# Substitutions in a nanobody against PTS lactose/cellobiose transporter subunit IIA

The target was the PTS lactose/cellobiose transporter subunit IIA from Bacilli: MEDIEKKQQIAMQIILNAGDARNFAMQALDQIAEHDFAQAESLLKQAKEKITLAHNAQTDEIQAEAAGETAIYSLLFNHAQDTLMTVISEINLTEKMIKIVSSLVPKN

The starting nanobody, numbered sequentially rather than by an antibody scheme: QLQLVESGGGLVQAGGSMRLSCAASRNIEDIEMGWHRQAPGKQRELVAKILGEKINYADSVKGRFTISRDNTKNTVYLQMNSLKVEDTAVYYCAAYDIFRDEHYWGQGTQVTVSS

The two are predicted to dock like this:
């Protein structure tokens, strides 16, 4: 039996960690603009660590539903999952930006 | 593309112990690694998985099995203690890349527990 308050607390953990990941990804983009690709990669690593925490916060819920337990609907939890997926996409695009921009910068 | 190679399976007496290893072809720090098993006539089932500091076990193995990883060796381990005949199965290493939504499987290793 699922506790709606616990599910909402998990959703907030996902949102907060995904938000931290987004902040690191945006900082990485700033560093790409300055051609500091090493710092951009370091910031993306921190972003991925936050995504790992966000993903892990929901793992028990996903495993229980896959095992056949009835999931309680929570709009906040759906929002959290949407937020997590959008930030993952932003991180993936930022990684590609490192490769694209570095290939365009003249080497000395 | 991630290649997984299991090792360590074989025959063991009930009550015994065995350790499985899964060597990955690249860094697994960001990869959700795990073990599944398939007994004869049964569906494949999750045994254990690990990502970061989060570990999950099937109820049937809790307290007996331990999953761990060594990121410097790109290797995941499954320590199996207090083995039972019903633990007999082909054990598969599994990987899920949460950033690319990509799943990978090893070839499997047989574990046989004799009474």
């Amino acid at each position: 039996m699922e506790d709606i308050e616990k599910k909402q607390q998990i959703a907030m953990q996902i949102i907060l960690n995904a938000g931290d990941a987004r902040n690191f990804a945006m900082q990485a983009l700033d560093q790409i603009a300055e051609h500091d690709f090493a710092q951009a990669e370091s910031l993306l690593k921190q972003a991925k660590e936050k995504i790992t925490l966000a993903h892990n916060a929901q793992t028990d819920e996903i495993q229980a539903e896959a095992a056949g337990e009835t999931a309680i609907y929570s709009l906040l939890f759906n929002h959290a999952q949407d937020t997590l997926m959008t930030v993952i996409s932003e991180i993936n695009l930022t990684e590609k930006m490192i490769k694209i921009v570095s290939s365009l910068v003249p080497k000395n | 593309q991630l290649q997984l190679v299991e090792s360590g399976g074989g025959l063991v007496q009930a009550g015994g112990s065995m350790r499985l290893s899964c060597a990955a072809s690249r860094n697994i720090e960001d990869i959700e690694m795990g073990w599944h098993r398939q007994a004869p006539g049964k569906q494949r089932e999750l045994v254990a998985k690990i990502l970061g500091e989060k570990i999950n076990y099937a109820d049937s193995v809790k307290g007996r099995f331990t999953i761990s990883r060594d990121n410097t060796k790109n290797t995941v381990y499954l320590q199996m203690n207090s083995l039972k005949v019903e633990d007999t199965a082909v054990y598969y290493c599994a990987a899920y890349d949460i950033f690319r939504d990509e799943h990978y499987w090893g070839q499997g290793t047989q574990v046989t527990v004799s009474s």

All structures and outcomes here were computed predictions, untested by experiment.

## 1. F99Y

The short version for F99Y, in CDR3: binding was predicted to stay about the same. In the starting design, which served as the reference, the binder's Phe99 lay against target Lys48 and Ile51 and made a backbone hydrogen bond with target Asn92. Tyrosine kept all of this and also reached target Ile88 and Ile91. The site seemed to tolerate a hydroxyl without rewarding it, and Phe99 stayed.

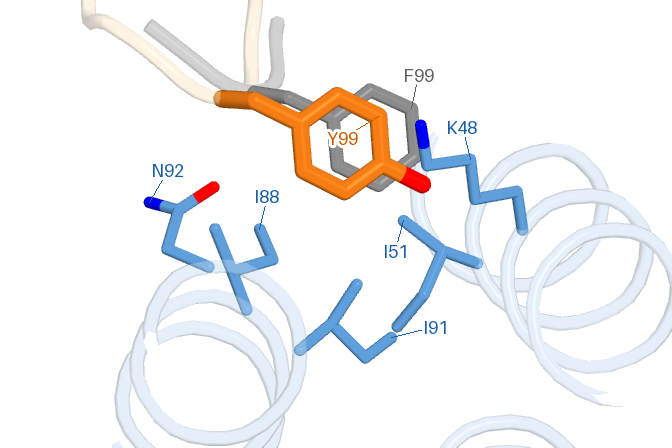
F99Y, with the old side chain in gray, the new one in orange, and target Lys48, Ile51, Ile88, Ile91 and Asn92 in blue. In every panel, a dashed line is a polar contact in that particular model; only those that persist from model to model count as bonds in the text.

## 2. F99W

What F99W did to predicted binding was weaken it. Tryptophan preserved the phenylalanine's contacts and added target Ile88 and Ile91, while the binder's Leu46 settled against target Gln63. These gains did not explain the loss, though the bulkier indole may have fitted less comfortably than a single ring. The reference was unchanged.

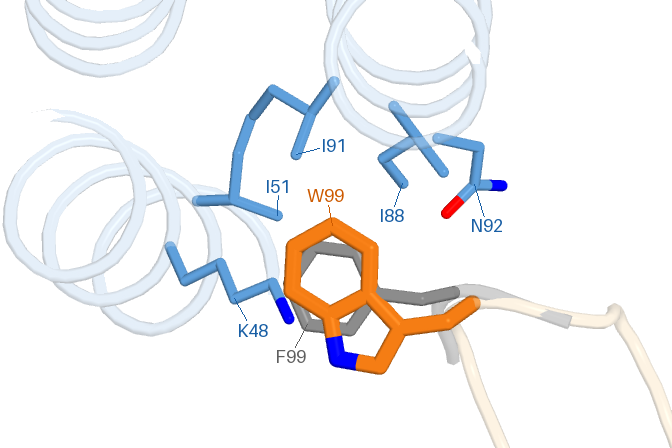
F99W beside target Lys48, Ile51, Ile88, Ile91 and Asn92.

## 3. E32Y

The computed outcome of E32Y, in CDR1, was a greatly destabilized complex. The binder's Glu32 had formed a hydrogen bond with target His55, whereas the tyrosine candidate could not be placed reliably on the target. A carboxylate is a natural partner for a histidine NH, and a large neutral ring probably could not reproduce that pairing. Glu32 was retained.

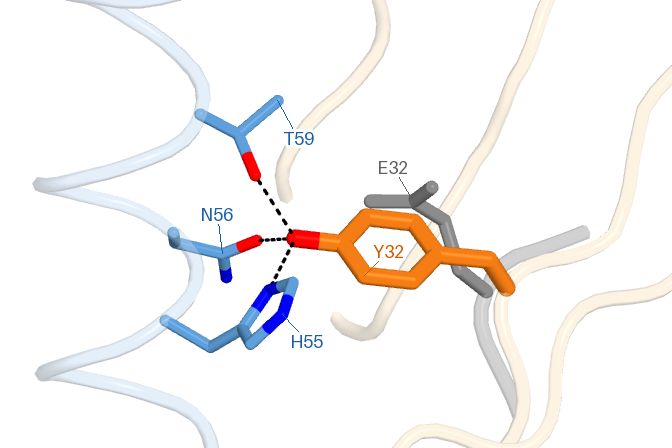
E32Y with target His55, Asn56 and Thr59.

## 4. F99D

The predicted affinity with F99D trailed that of the reference by a wide margin. Where phenylalanine had rested on target Lys48 and Ile51, aspartate left the nanobody without a well-defined binding position. An acid might look attractive near a lysine, but much of a lysine side chain is hydrocarbon, and this one had isoleucines for neighbours. A short, charged group was presumably a poor cover for that surface, and the substitution was dropped.

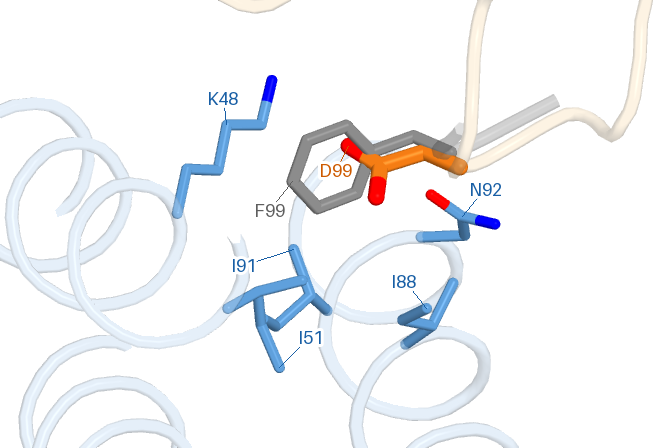
F99D laid onto the reference's pose, with target Lys48, Ile51, Ile88, Ile91 and Asn92.

## 5. K49Q

In short, K49Q in CDR2 brought no real change in expected binding. The binder's Lys49 only grazed target Thr59, and glutamine made similarly faint contact with Thr59 and Gln63. The positive charge therefore seemed dispensable, at least when another long, polar side chain took its place. The reference kept Lys49.

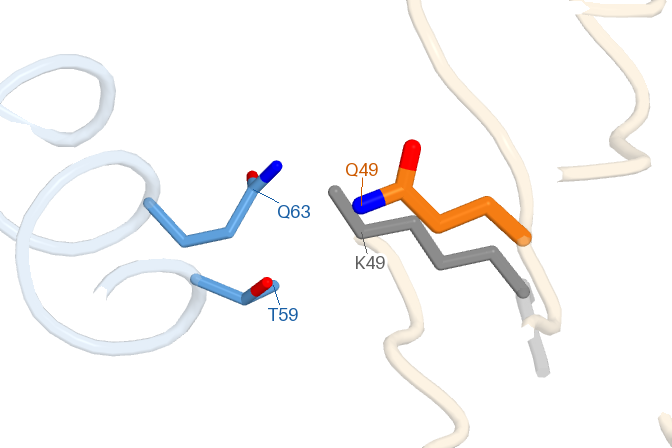
K49Q near target Thr59 and Gln63.

## 6. E32L

E32L weakened modelled binding severely. Leucine could not replace the hydrogen bond from the binder's Glu32 to target His55, and no dependable arrangement of the complex emerged. Since leucine is much closer to glutamate in size than tyrosine is, bulk alone looked unlikely to account for both results. Loss of the carboxylate was the common feature, and Glu32 stayed.

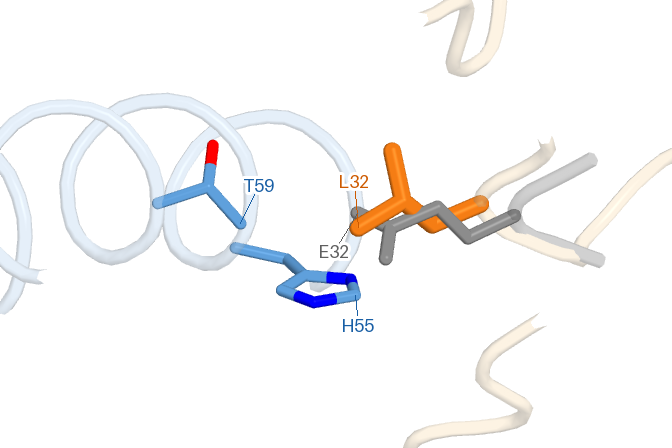
E32L with target His55 and Thr59.

## 7. E32R

The outcome of E32R was a large predicted destabilization of the complex. Like glutamate, arginine hydrogen-bonded to target His55, and it also lay against target Thr59 and hydrogen-bonded to it. Elsewhere, the binder's Lys49 gained a hydrogen bond to target Gln63, and its Phe99 reached target Ile91.

Nothing in these contacts accounted for the decline. With aromatic, aliphatic and basic replacements all faring badly, I inferred that the site favored glutamate's negative charge or its particular geometry. The reference stood.

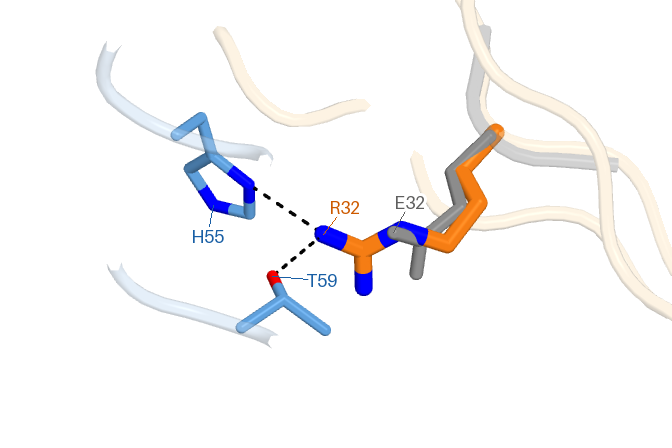
E32R alongside target His55 and Thr59.

## 8. D30V

The computed affinity conferred by D30V, in CDR1, exceeded that of the reference. The binder's Asp30 had only brushed target Lys48. Valine made light contact with Lys48, Glu49 and Thr52, and the binder's Phe99 now also leaned on target Ile88. Removing a negative charge near Glu49 may have helped, as may placing a nonpolar group beside the hydrocarbon parts of these side chains. This candidate became the reference, carrying Val30 forward.

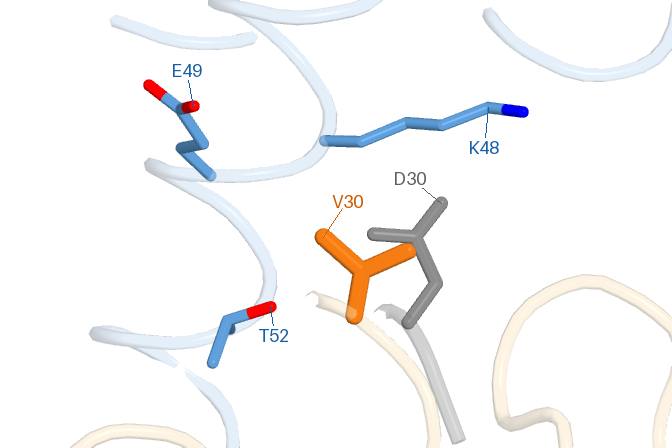
D30V with target Lys48, Glu49 and Thr52.

## 9. K49V

The short version for K49V: worse predicted binding. In the new reference, the binder's Lys49 skimmed target Thr59 and Gln63, and valine kept only the marginal contact with Gln63. So small a difference was a thin explanation. Given that glutamine had been tolerated, a short, branched, nonpolar residue may simply have suited this polar spot less well. Lys49 remained.

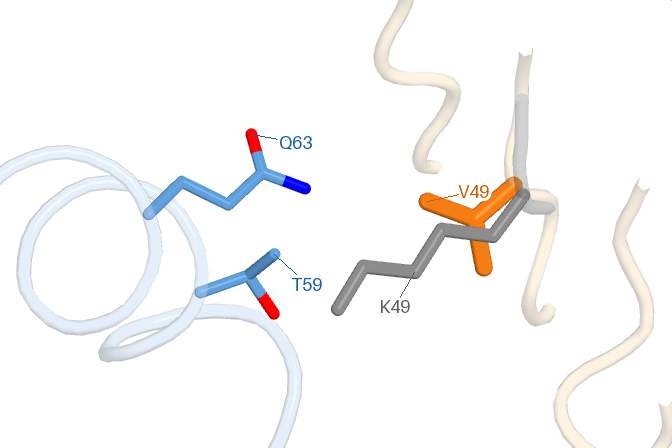
K49V near target Thr59 and Gln63.

## 10. F99E

What F99E did to expected binding was weaken it drastically. The reference's Phe99 covered target Lys48, Ile51 and Ile88 and had its backbone hydrogen bond with Asn92, but with glutamate the nanobody's placement became uncertain. An extra methylene thus failed to rescue an acid here, supporting the idea that this patch needed an uncharged ring. The candidate was set aside.

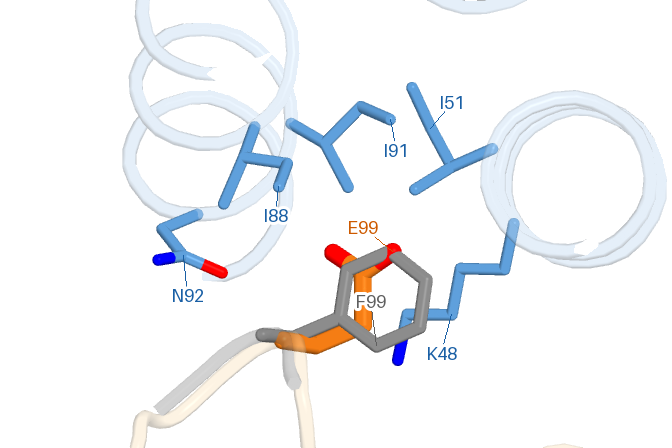
F99E superimposed on the reference's pose, with target Lys48, Ile51, Ile88, Ile91 and Asn92.

## 11. Y57G

Y57G, in CDR2, left the modelled stability of the complex essentially unchanged. The binder's Tyr57 had no persistent contact with the target, and glycine came only just within reach of target Gln63. That a whole aromatic side chain could go at no evident cost suggested it contributed little to the interface. The reference kept its tyrosine.

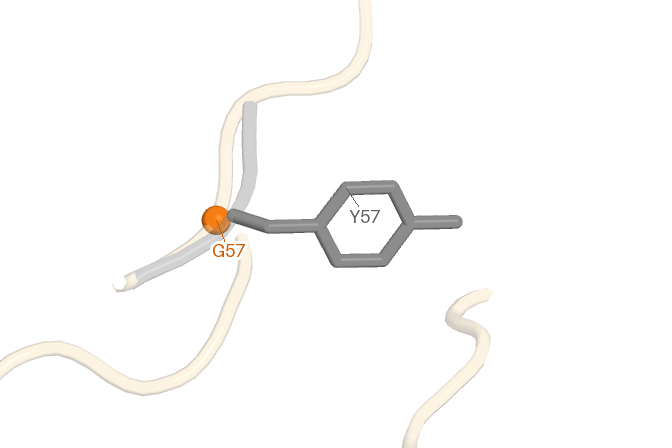
Y57G, with no target residue close enough to be drawn.

## 12. I98P

The affinity predicted for I98P, in CDR3, fell far short of the reference's. Proline still sat against target His55, as isoleucine had, and the binder's Phe99 gained contact with target Ile91. However, the hydrogen bond between the binder's Asn56 and target Asp60 disappeared.

That loss seemed small for so large an effect. Proline restricts the backbone and removes its NH, so it may have strained the loop immediately beside Phe99. Ile98 was retained.

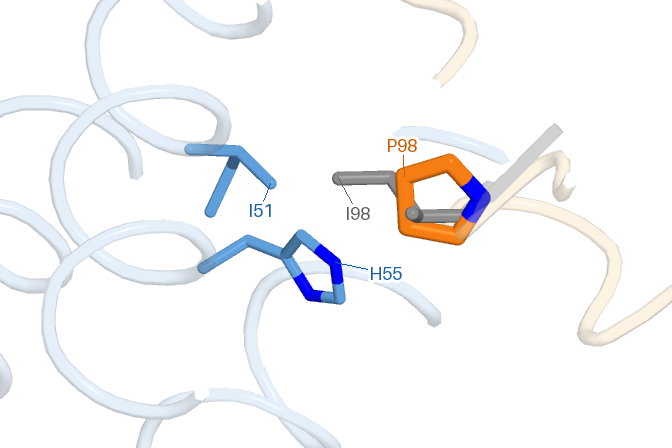
I98P with target Ile51 and His55.

## 13. K49H

In brief, K49H was expected to bind less well. Histidine made the same glancing contacts with target Thr59 and Gln63 as the binder's Lys49, so these offered no explanation. Taken with glutamine and valine, the result hinted that a long, flexible, polar side chain fitted better than a ring or a short branched one. The reference did not change.

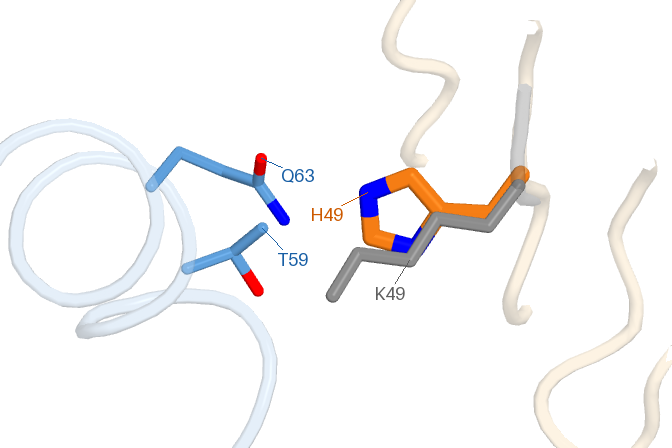
K49H beside target Thr59 and Gln63.

## 14. Y57H

Y57H left predicted binding much as it was. Neither tyrosine nor histidine at this binder position engaged the target consistently. This agreed with the glycine result and pointed to a side chain outside the working interface. The substitution was not carried forward.

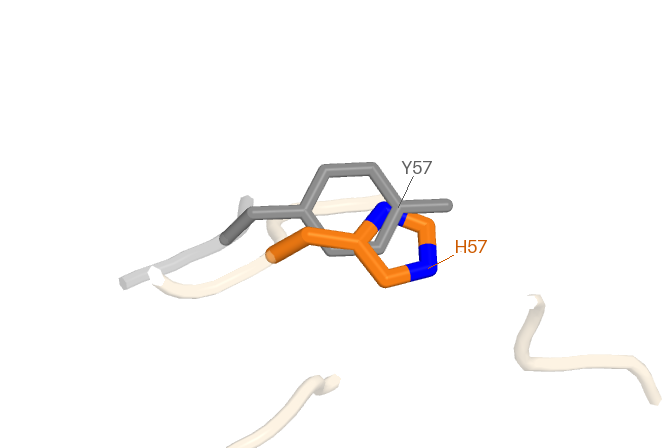
Y57H, with no target residue near enough to appear.

## 15. V30F

The outcome of V30F was a complex computed to be more stable. Valine had only brushed target Lys48, Glu49 and Thr52, whereas phenylalanine lay firmly against Lys45, Lys48 and Glu49. The binder's Phe99 also picked up target Ile91.

Although these lysines and the glutamate end in charges, their methylene stems offer a nonpolar surface across a turn of helix. The ring was probably broad enough to use that surface, which valine had hardly reached. This candidate became the reference, with Phe30 replacing Val30.

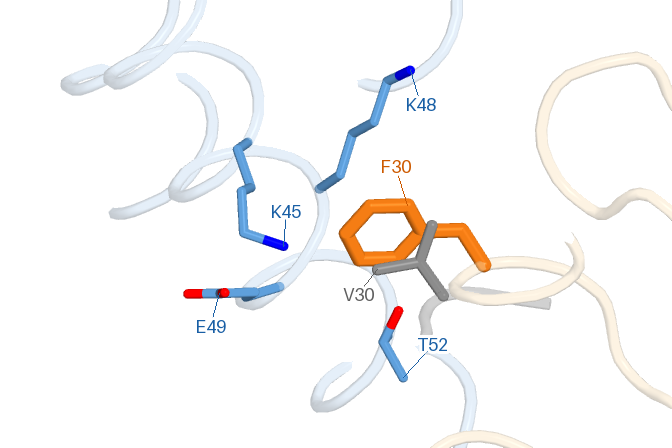
V30F with target Lys45, Lys48, Glu49 and Thr52.

## 16. F30I

The modelled affinity with F30I trailed that of the reference. The ring's close contact with target Lys45, Lys48 and Glu49 gave way to slight contact with Lys48 and Thr52. The binder's Glu29 lost its salt bridge to target Lys45, and its Phe99 lost target Ile91. A new backbone hydrogen bond between the binder's Tyr57 and target Gln63 evidently did not compensate.

Isoleucine's contacts resembled valine's, suggesting that the ring's reach and flat face mattered beyond hydrophobicity alone. Phe30 stayed.

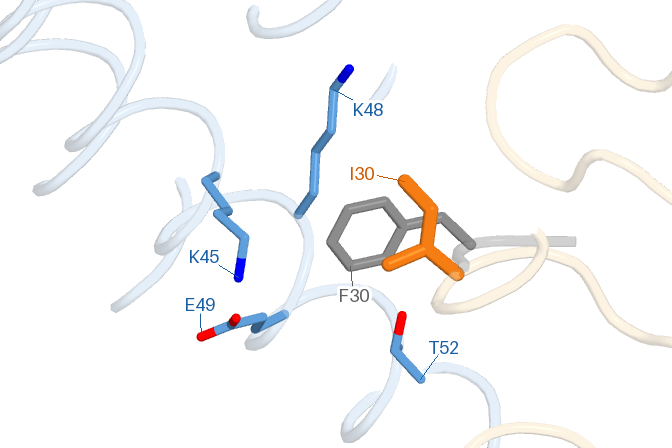
F30I beside target Lys45, Lys48, Glu49 and Thr52.

## The final design

The best design overall was candidate 15: QLQLVESGGGLVQAGGSMRLSCAASRNIEFIEMGWHRQAPGKQRELVAKILGEKINYADSVKGRFTISRDNTKNTVYLQMNSLKVEDTAVYYCAAYDIFRDEHYWGQGTQVTVSS

It differed from the start only by D30F, reached by way of valine. Its predicted binding was far better than the starting nanobody's, and its interface was modelled with confidence.

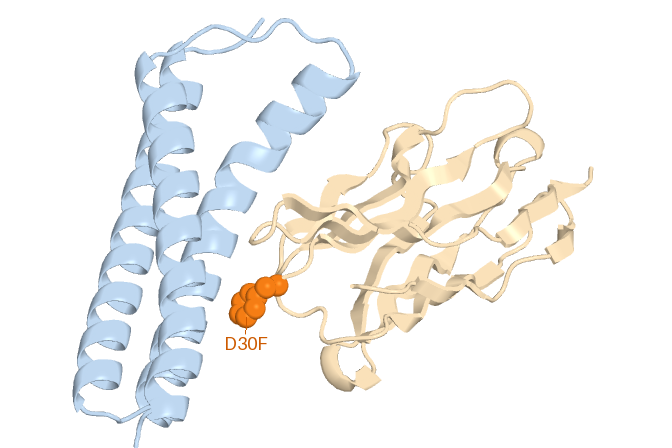
The whole final complex, with the target in pale blue, the binder in pale orange and the D30F side chain as orange spheres.

## What this target wanted from a binder

The predictions favored aromatic rings at binder positions 30 and 99, both lying on the target's helices and sharing its Lys48. Phe30 also covered target Lys45 and Glu49, and outperformed the smaller residues tried there. Phe99 covered target Ile51, Ile88 and Ile91 and made a backbone hydrogen bond with Asn92. Tyrosine served about equally at 99, tryptophan less well, and acids very poorly.

Around target His55, the favored design had the binder's aliphatic Leu51 and Ile98, together with Glu32. Every replacement tried for Glu32 was heavily penalized, although its hydrogen bond to His55 was not among the final design's contacts. Leu51 also met target Thr52 and Asn56, forming a backbone hydrogen bond with the latter.

Polar pairs completed the interface: binder Glu29 with target Lys45, and binder Lys54 and Asn56 with target Asp60. Glu29 also sat near the like charge of target Glu49. These binder residues, like Leu51, were never varied, so their importance rested on the modelled structure alone.

At the margins, the predictions favored lysine or glutamine over valine or histidine at binder position 49, and were indifferent to the changes at 57. They argued most strongly against replacing Glu32, putting proline at 98 or putting an acid at 99, and extra contacts alone were no guarantee of better predicted binding.